The target is an HTH LytTR-type domain-containing protein from Butyrivibrio, possibly a single domain of it.

Target sequence: MDSRIFSKQHGGGVALLRQSEIVYLQVDDKYINIYTDTNKYYVRSSLNECMRKLEKNFVRISRNVVVNFDNAVCVQDGEVIVNNGDKLSVSRRRWKEVKMAYMVYLNEK

Starting nanobody, numbered sequentially along the chain: QLQLVESGGGLVQAGGSMRLSCAASRNGDFSLLGWHRQAPGKQRELVAKIISGFPLYADSVKGRFTISRDNTKNTVYLQMNSLKVEDTAVYYCAAKEEGVVDRYWGQGTQVTVSS

Predicted starting complex, target first:
């Protein structure tokens, strides 16, 4: 069962995204950008508010970024590489925690 | 002005093999290179992509297709073995630069698998 989240598209449209399509979320001023494999959406919200709606495979890796581990390719060298080809920096304070979480995620998958 | 140029398509019998190539017209730091395909009346679908040396495949092609990359030439290859009639499609090369949302697409090369 693939839970969904509301987002907006460029041009003012509203879209209902499946959480499985989401690669990562990133704070951009008063908005949260939501990246998929090939598209970018946004919502006026906080990252904390978004996290409350997201499944547990979504993990905060910095103050500004939440990643969907289902769409991660690898976690190494202080970064998460995701399946849309982006590289996401993990904050120093969170690095050990994020690396541990990914190893647990891989063992449970 | 990046251009992606596909080559290697054509007609092949079922069970046969074919190799597609895609060359970028300039050097670039591509974080993703890949192949999609579109059959008549269907949506374009992922076939394979390679990200930081990690290949990812659609379920329909696992075990039959192999993606590889020559970083010195900014070239990506798709080796297609055990071809089936349902593999018939236009195959498109895709590339993405780090930090850029939009992908670059080639013009496509036709692959036709006859029974």
């Amino acid at each position: 069962m693939d839970s969904r989240i509301f987002s907006k598209q460029h041009g003012g449209g509203v879209a209902l995204l499946r959480q499985s399509e989401i690669v990562y979320l990133q704070v951009d001023d008063k908005y949260i950008n939501i990246y998929t494999d090939t598209n970018k959406y946004y919502v006026r919200s906080s990252l904390n508010e978004c996290m409350r709606k997201l499944e547990k495979n979504f993990v905060r890796i910095s103050r500004n970024v939440v990643v969907n581990f289902d769409n991660a390719v690898c976690v190494q060298d202080g970064e998460v590489i995701v399946n849309n080809g982006d590289k996401l920096s993990v904050s120093r304070r969170r690095w050990k925690e994020v690396k541990m979480a990914y190893m647990v995620y891989l063992n449970e998958k | 002005q990046l251009q992606l140029v596909e080559s290697g398509g054509g007609l092949v019998q079922a069970g046969g093999s074919m190799r597609l190539s895609c060359a970028a017209s300039r050097n670039g730091d591509f974080s993703l290179l890949g192949w999609h395909r579109q059959a008549p009346g269907k949506q374009r679908e992922l076939v394979a992509k390679i990200i930081s040396g990690f290949p990812l495949y659609a379920d329909s092609v696992k075990g039959r297709f192999t993606i590889s990359r020559d970083n010195t030439k900014n070239t990506v290859y798709l080796q297609m073995n055990s071809l089936k009639v349902e593999d018939t499609a236009v195959y498109y090369c895709a590339a993405k630069e780090e930090g850029v949302v939009d992908r670059y697409w080639g013009q496509g090369t036709q692959v036709t698998v006859s029974s």

Every structure and outcome here is a prediction, and none rests on a binding measurement.

The first mutant has histidine in place of Lys96, in the nanobody's CDR3, and comes out far behind the starting baseline in the prediction. Lys96 lies against the target's Asn84 and forms a salt bridge with its Asp86. The mutant cannot be placed reliably on the target, plausibly because histidine is shorter and mostly uncharged. Lys96 stays.

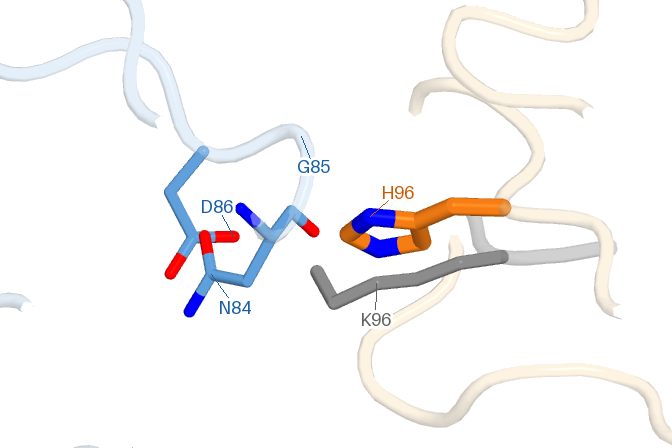
Histidine (orange) in place of Lys96 (gray), with the target's Asn84, Gly85 and Asp86 in blue. Only one of the repeated predictions is pictured each time, with dashes for its possible hydrogen bonds; a bond that most other predictions lack is treated as absent in the text.

Isoleucine in place of Leu32, in CDR1, comes out behind. Leucine rests on the target's Asn84 and Gly85, whereas the mutant's position is uncertain. The side chains are equal in size, so branching nearer the backbone may be what fits poorly. The baseline keeps leucine.

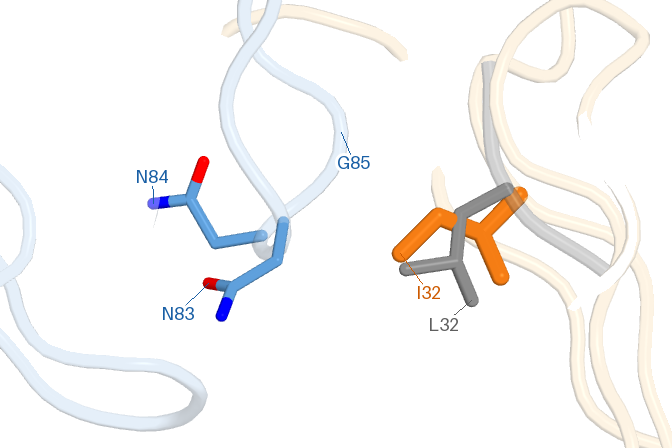
Isoleucine in place of Leu32, with target residues Asn83, Asn84 and Gly85.

The next mutant combines serine in place of Leu32 with tyrosine in place of Leu56, in CDR2, and falls far behind. No dependable complex emerges. Serine would offer little nonpolar surface to the target's Asn84 and Gly85, and tyrosine adds bulk where Leu56 only grazes its Val73 and Asn83. Either could be responsible, and neither is kept.

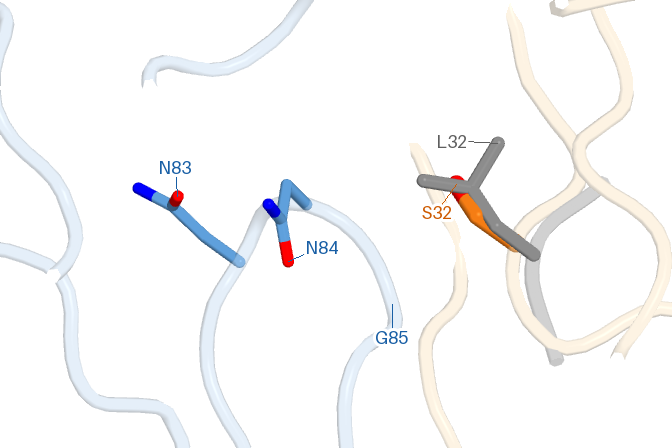
Serine in place of Leu32, with target residues Asn83, Asn84 and Gly85.

With tyrosine in place of Ser52, in CDR2, the design comes out ahead in the prediction. Serine scarcely reaches the target's strand residues Ile81 and Lys87, while tyrosine lies against both. A broad ring probably suits the surface formed by an isoleucine and the hydrocarbon stem of a lysine. This mutant becomes the baseline.

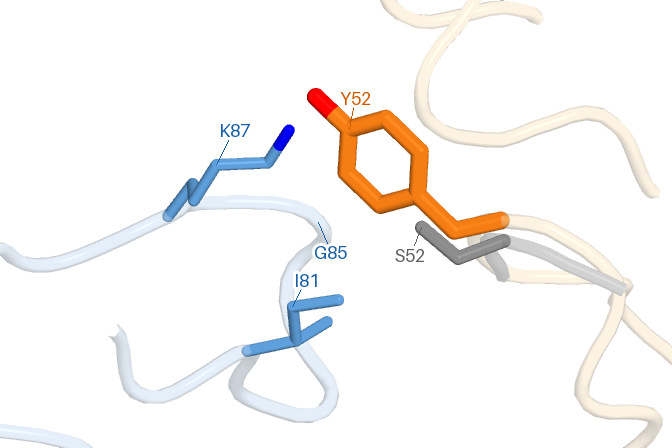
Tyrosine in place of Ser52, with the target's Ile81, Gly85 and Lys87.

Serine in place of Gly28 and methionine in place of Leu33, both in CDR1, together move the design ahead. Neither position touches the target consistently, before or after. The gains appear in CDR3: Lys96 settles against the target's Asn84, Glu98 hydrogen-bonds to the backbone of target Lys87, and the Gly99 backbone bonds to target Asp86. An indirect effect on loop shape is plausible, though neither substitution can be credited alone. Both are carried forward.

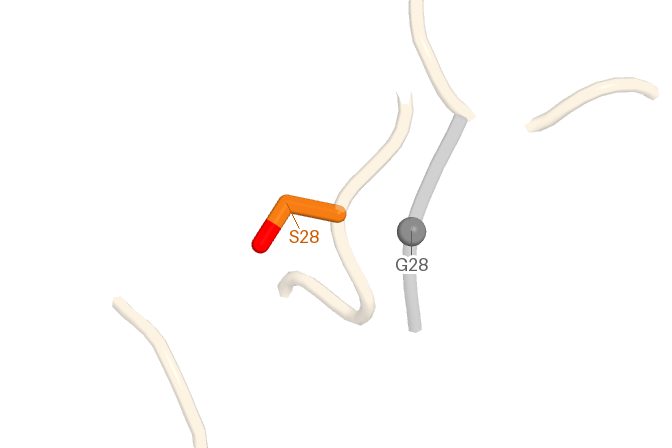
Serine in place of Gly28, with no target residue near enough to be drawn.

Isoleucine in place of Leu56 comes out about level with the baseline. Leucine now touches the target's Val73 and Asn83, and isoleucine retains only Asn83, so reaching Val73 from here appears to matter little. Leu56 stays.

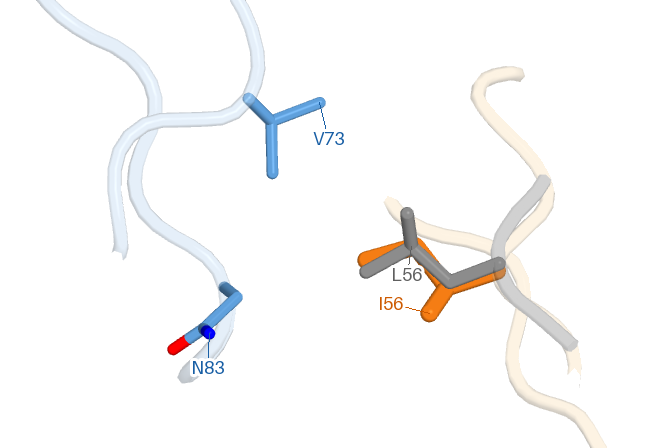
Isoleucine in place of Leu56, with the target's Val73 and Asn83.

Lysine in place of Arg103, in CDR3, leaves the prediction essentially unchanged. Both form a salt bridge with Asp37, in a target loop, although lysine gives up arginine's contact with the neighbouring Thr38. The shared positive charge seems to be the useful feature. The baseline retains arginine.

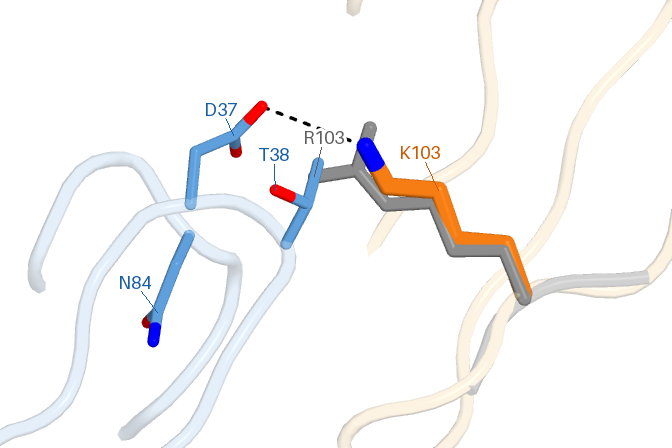
Lysine in place of Arg103, with target residues Asp37, Thr38 and Asn84.

A mutant with tyrosine in place of Phe54, in CDR2, and isoleucine in place of Glu98, in CDR3, finishes roughly even. The ring keeps its contact with the target's Cys74 but leaves Ile81. Isoleucine loses glutamate's contact and hydrogen bond with target Lys87. The nanobody's Gly99 also stops bonding to target Asp86, and its Val101 parts from target Tyr35. Removing a negative charge near Asp86 may offset these losses, but the pairing leaves that open. Neither substitution is adopted.

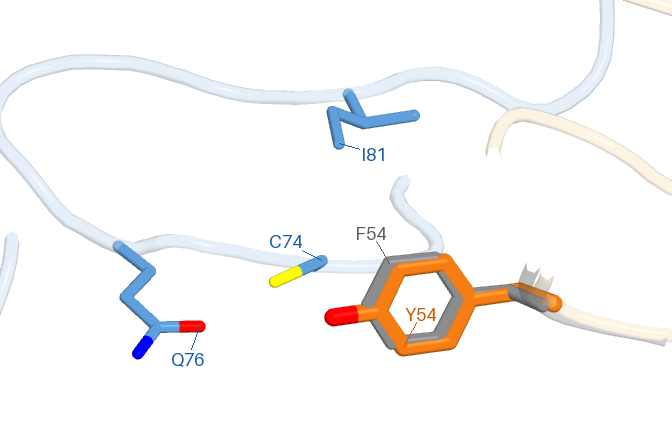
Tyrosine in place of Phe54, with the target's Cys74, Gln76 and Ile81.

Asparagine in place of Lys49 with phenylalanine in place of Tyr52, both in CDR2, comes out neither ahead nor behind. Asparagine forfeits lysine's salt bridge to the target's Asp37 and hydrogen bond to its Asn83 backbone, and the nanobody's Glu98 loses its bond to the target's Lys87 backbone. Phenylalanine still covers target Ile81 and Lys87, suggesting that the ring matters more than the hydroxyl. The contacts do not explain why the polar losses cost so little. The baseline stands.

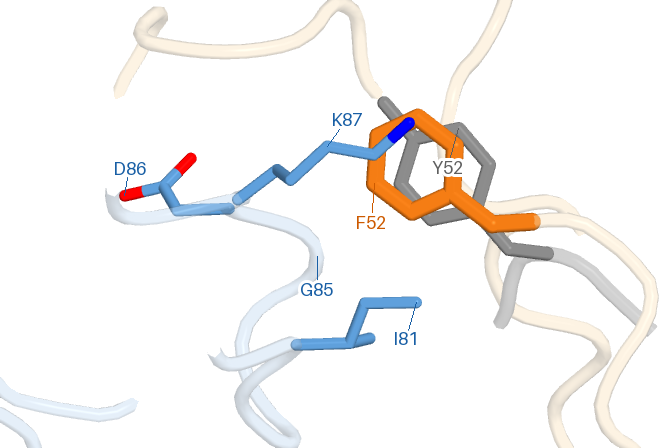
Phenylalanine in place of Tyr52, with target residues Ile81, Gly85, Asp86 and Lys87.

Aspartate in place of Glu98 comes out ahead in the prediction. It preserves the hydrogen bond to the backbone of the target's Lys87, but now rests against target Asp86 instead of Lys87. Its negative charge remains close to that of Asp86, so the likelier explanation is a better fit of the shorter side chain, rather than relief of repulsion. Asp98 joins the baseline.

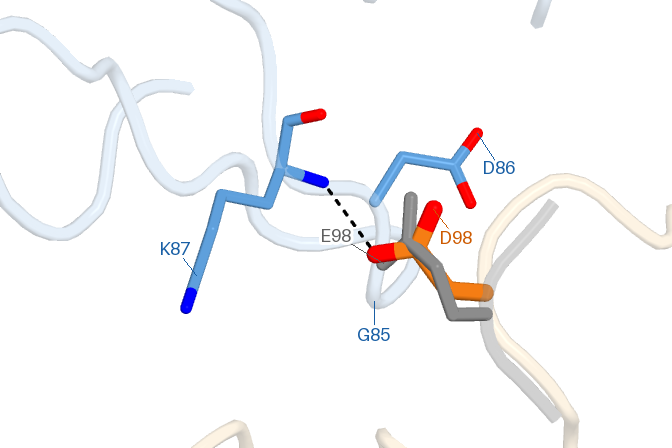
Aspartate in place of Glu98, with the target's Gly85, Asp86 and Lys87.

Tyrosine in place of Phe54, now paired with tyrosine in place of Val100 in CDR3, ends up about level. Either ring at position 54 meets the target's Val73, Cys74 and Ile81. Val100 only brushes target Asp86, and its replacement finds no lasting partner. The interface thus changes little, and neither substitution is kept.

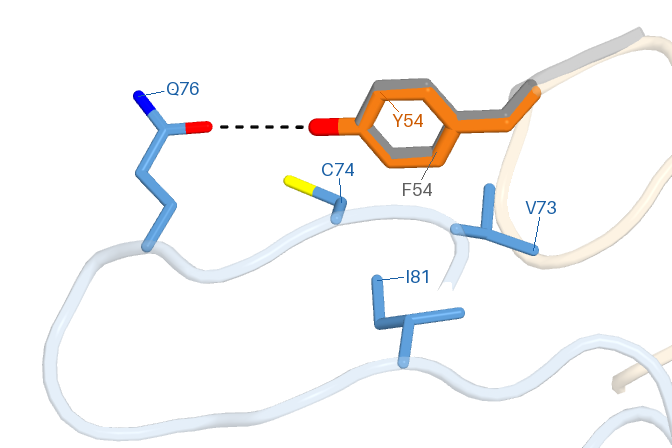
Tyrosine in place of Phe54, with target residues Val73, Cys74, Gln76 and Ile81.

Tyrosine in place of Val101, in CDR3, puts the design far behind. Valine sits against the target's Tyr35, Asn39 and Lys40; tyrosine still touches Tyr35 and Lys40 and adds hydrogen bonds to the Asn39 and Lys40 backbones. Elsewhere, however, the nanobody's Lys96 trades its contact and hydrogen bond with target Asn84 for contact with target Gly85, which the nanobody's Ile51 leaves. The larger ring may shift the binder enough to outweigh its local gains. Val101 stays.

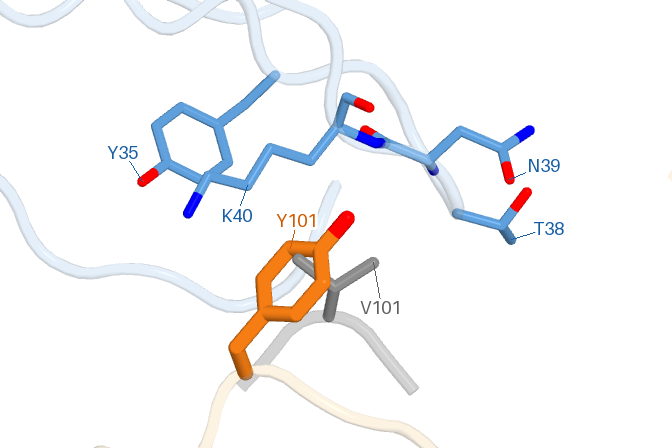
Tyrosine in place of Val101, with the target's Tyr35, Thr38, Asn39 and Lys40.

The mutant with valine in place of Tyr52 comes out far behind. Valine reaches the target's Ile81 but no longer its Lys87. Other nanobody residues rearrange: Phe54 leaves target Ile81, Ile51 moves from target Gly85 to Val73, and Lys96 loses its hydrogen bond to target Asn84. New contacts from CDR1 to Asn84 and Gly85 apparently fail to compensate. Valine is not carried forward.

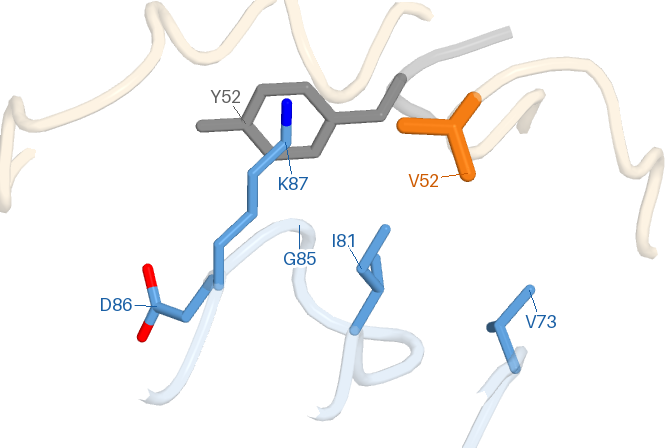
Valine in place of Tyr52, with target residues Val73, Ile81, Gly85, Asp86 and Lys87.

Serine in place of Tyr52, a return to the starting residue, lands behind the baseline. Contact with the target's Ile81 and Lys87 becomes marginal, and the nanobody's Phe54 again leaves Ile81, although its Leu32 and Asp98 pick up target Asn84 and Lys87, respectively. Serine costs less than the larger valine, so size alone cannot explain this position. Tyrosine remains.

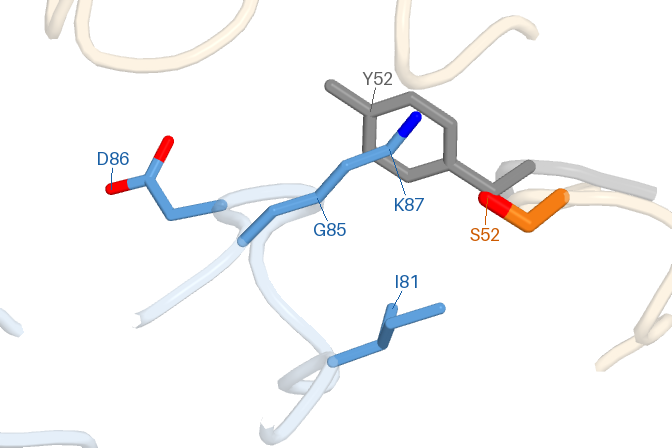
Serine in place of Tyr52, with the target's Ile81, Gly85, Asp86 and Lys87.

With alanine in place of Phe54, the design drops far behind in the prediction. The ring spans the target's Val73, Cys74 and Ile81, and alanine holds none of them. The nanobody's Ile51 also loses target Gly85, and its Lys96 loses target Asn84, despite new contacts from its Leu32 and Arg103. A methyl group is probably too small to cover this hydrophobic patch. Phe54 is retained.

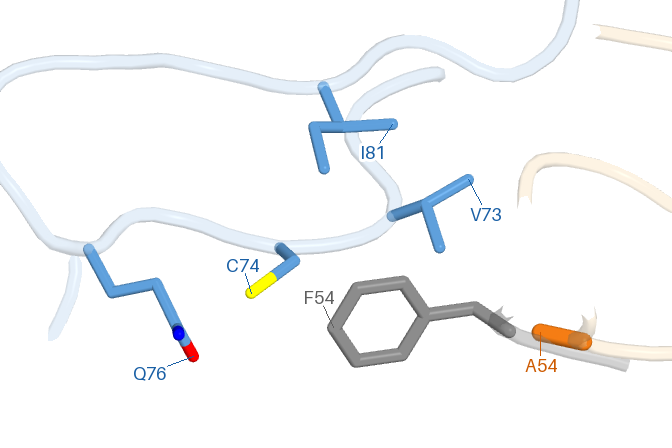
Alanine in place of Phe54, with target residues Val73, Cys74, Gln76 and Ile81.

Leucine in place of Tyr52 comes out far behind. Where tyrosine lies across the target's Ile81 and Lys87, this mutant yields no trustworthy arrangement to inspect. Taken with the other residues tried here, it suggests a preference for a flat aromatic ring that hydrophobicity alone cannot satisfy. The baseline is unchanged.

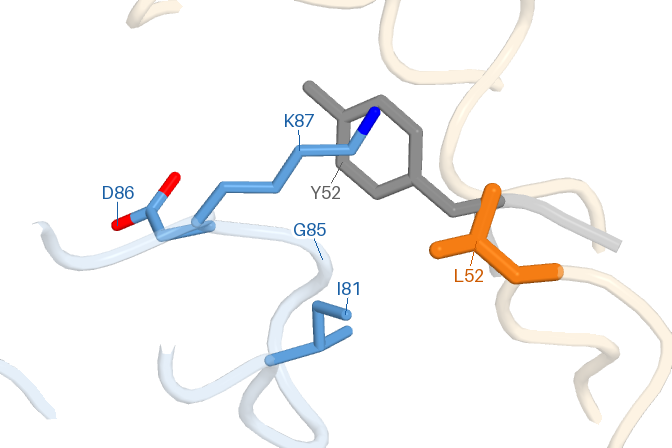
Leucine in place of Tyr52, with the target's Ile81, Gly85, Asp86 and Lys87.

Aspartate in place of Ser31, in CDR1, leaves the design far behind. Serine hydrogen-bonds to the backbone of the target's Gly85, while the mutant's placement is unresolved. Aspartate lacks serine's hydroxyl donor and might also be repelled by the target's Asp86, next along the chain. Ser31 stays.

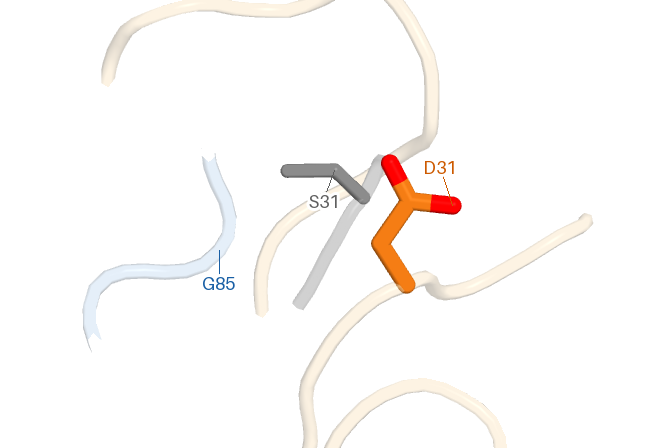
Aspartate in place of Ser31, with the target's Gly85.

The best design overall has serine in place of Gly28, methionine in place of Leu33, tyrosine in place of Ser52 and aspartate in place of Glu98. It comes out far ahead of the start in the prediction, with a confidently modelled interface.

Final sequence: QLQLVESGGGLVQAGGSMRLSCAASRNSDFSLMGWHRQAPGKQRELVAKIIYGFPLYADSVKGRFTISRDNTKNTVYLQMNSLKVEDTAVYYCAAKEDGVVDRYWGQGTQVTVSS

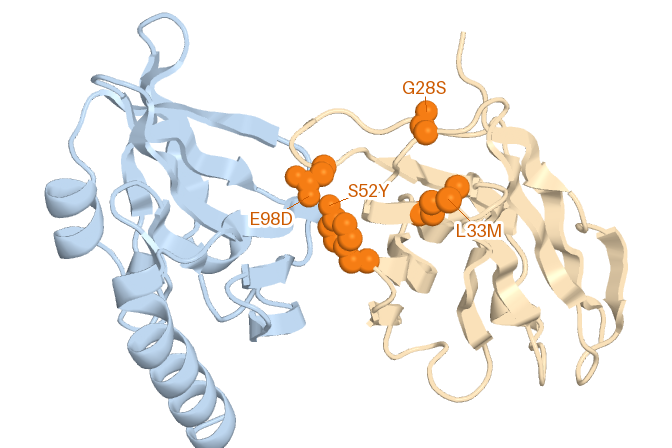
The whole final complex, with the target in pale blue, the nanobody in pale orange and the side chains that differ from the start as orange spheres.

The predictions favor a binder that covers the target's Val73, Cys74, Ile81 and Lys87 with aromatic rings at CDR2 positions 52 and 54. Tyrosine and phenylalanine both appear acceptable at each, though those swaps occur only alongside other substitutions. Along the target's stretch from Asn84 to Lys87, the favored binder residues are a small hydrogen-bonding serine at 31, leucine at 32, a long, positively charged lysine at 96, and aspartate over glutamate at 98. The binder's Ser28 and Met33 are favored as a pair, probably for indirect reasons.

Facing the target's Tyr35 to Lys40, the predictions favor a compact valine at binder position 101 and accept either arginine or lysine at 103, opposite target Asp37. Binder positions 49, 56 and 100 show some latitude. The substitutions to avoid are serine, valine or leucine at 52, alanine at 54, aspartate at 31, isoleucine at 32, histidine at 96, serine at 32 paired with tyrosine at 56, and tyrosine at 101, whose added hydrogen bonds come with losses elsewhere in the modelled interface.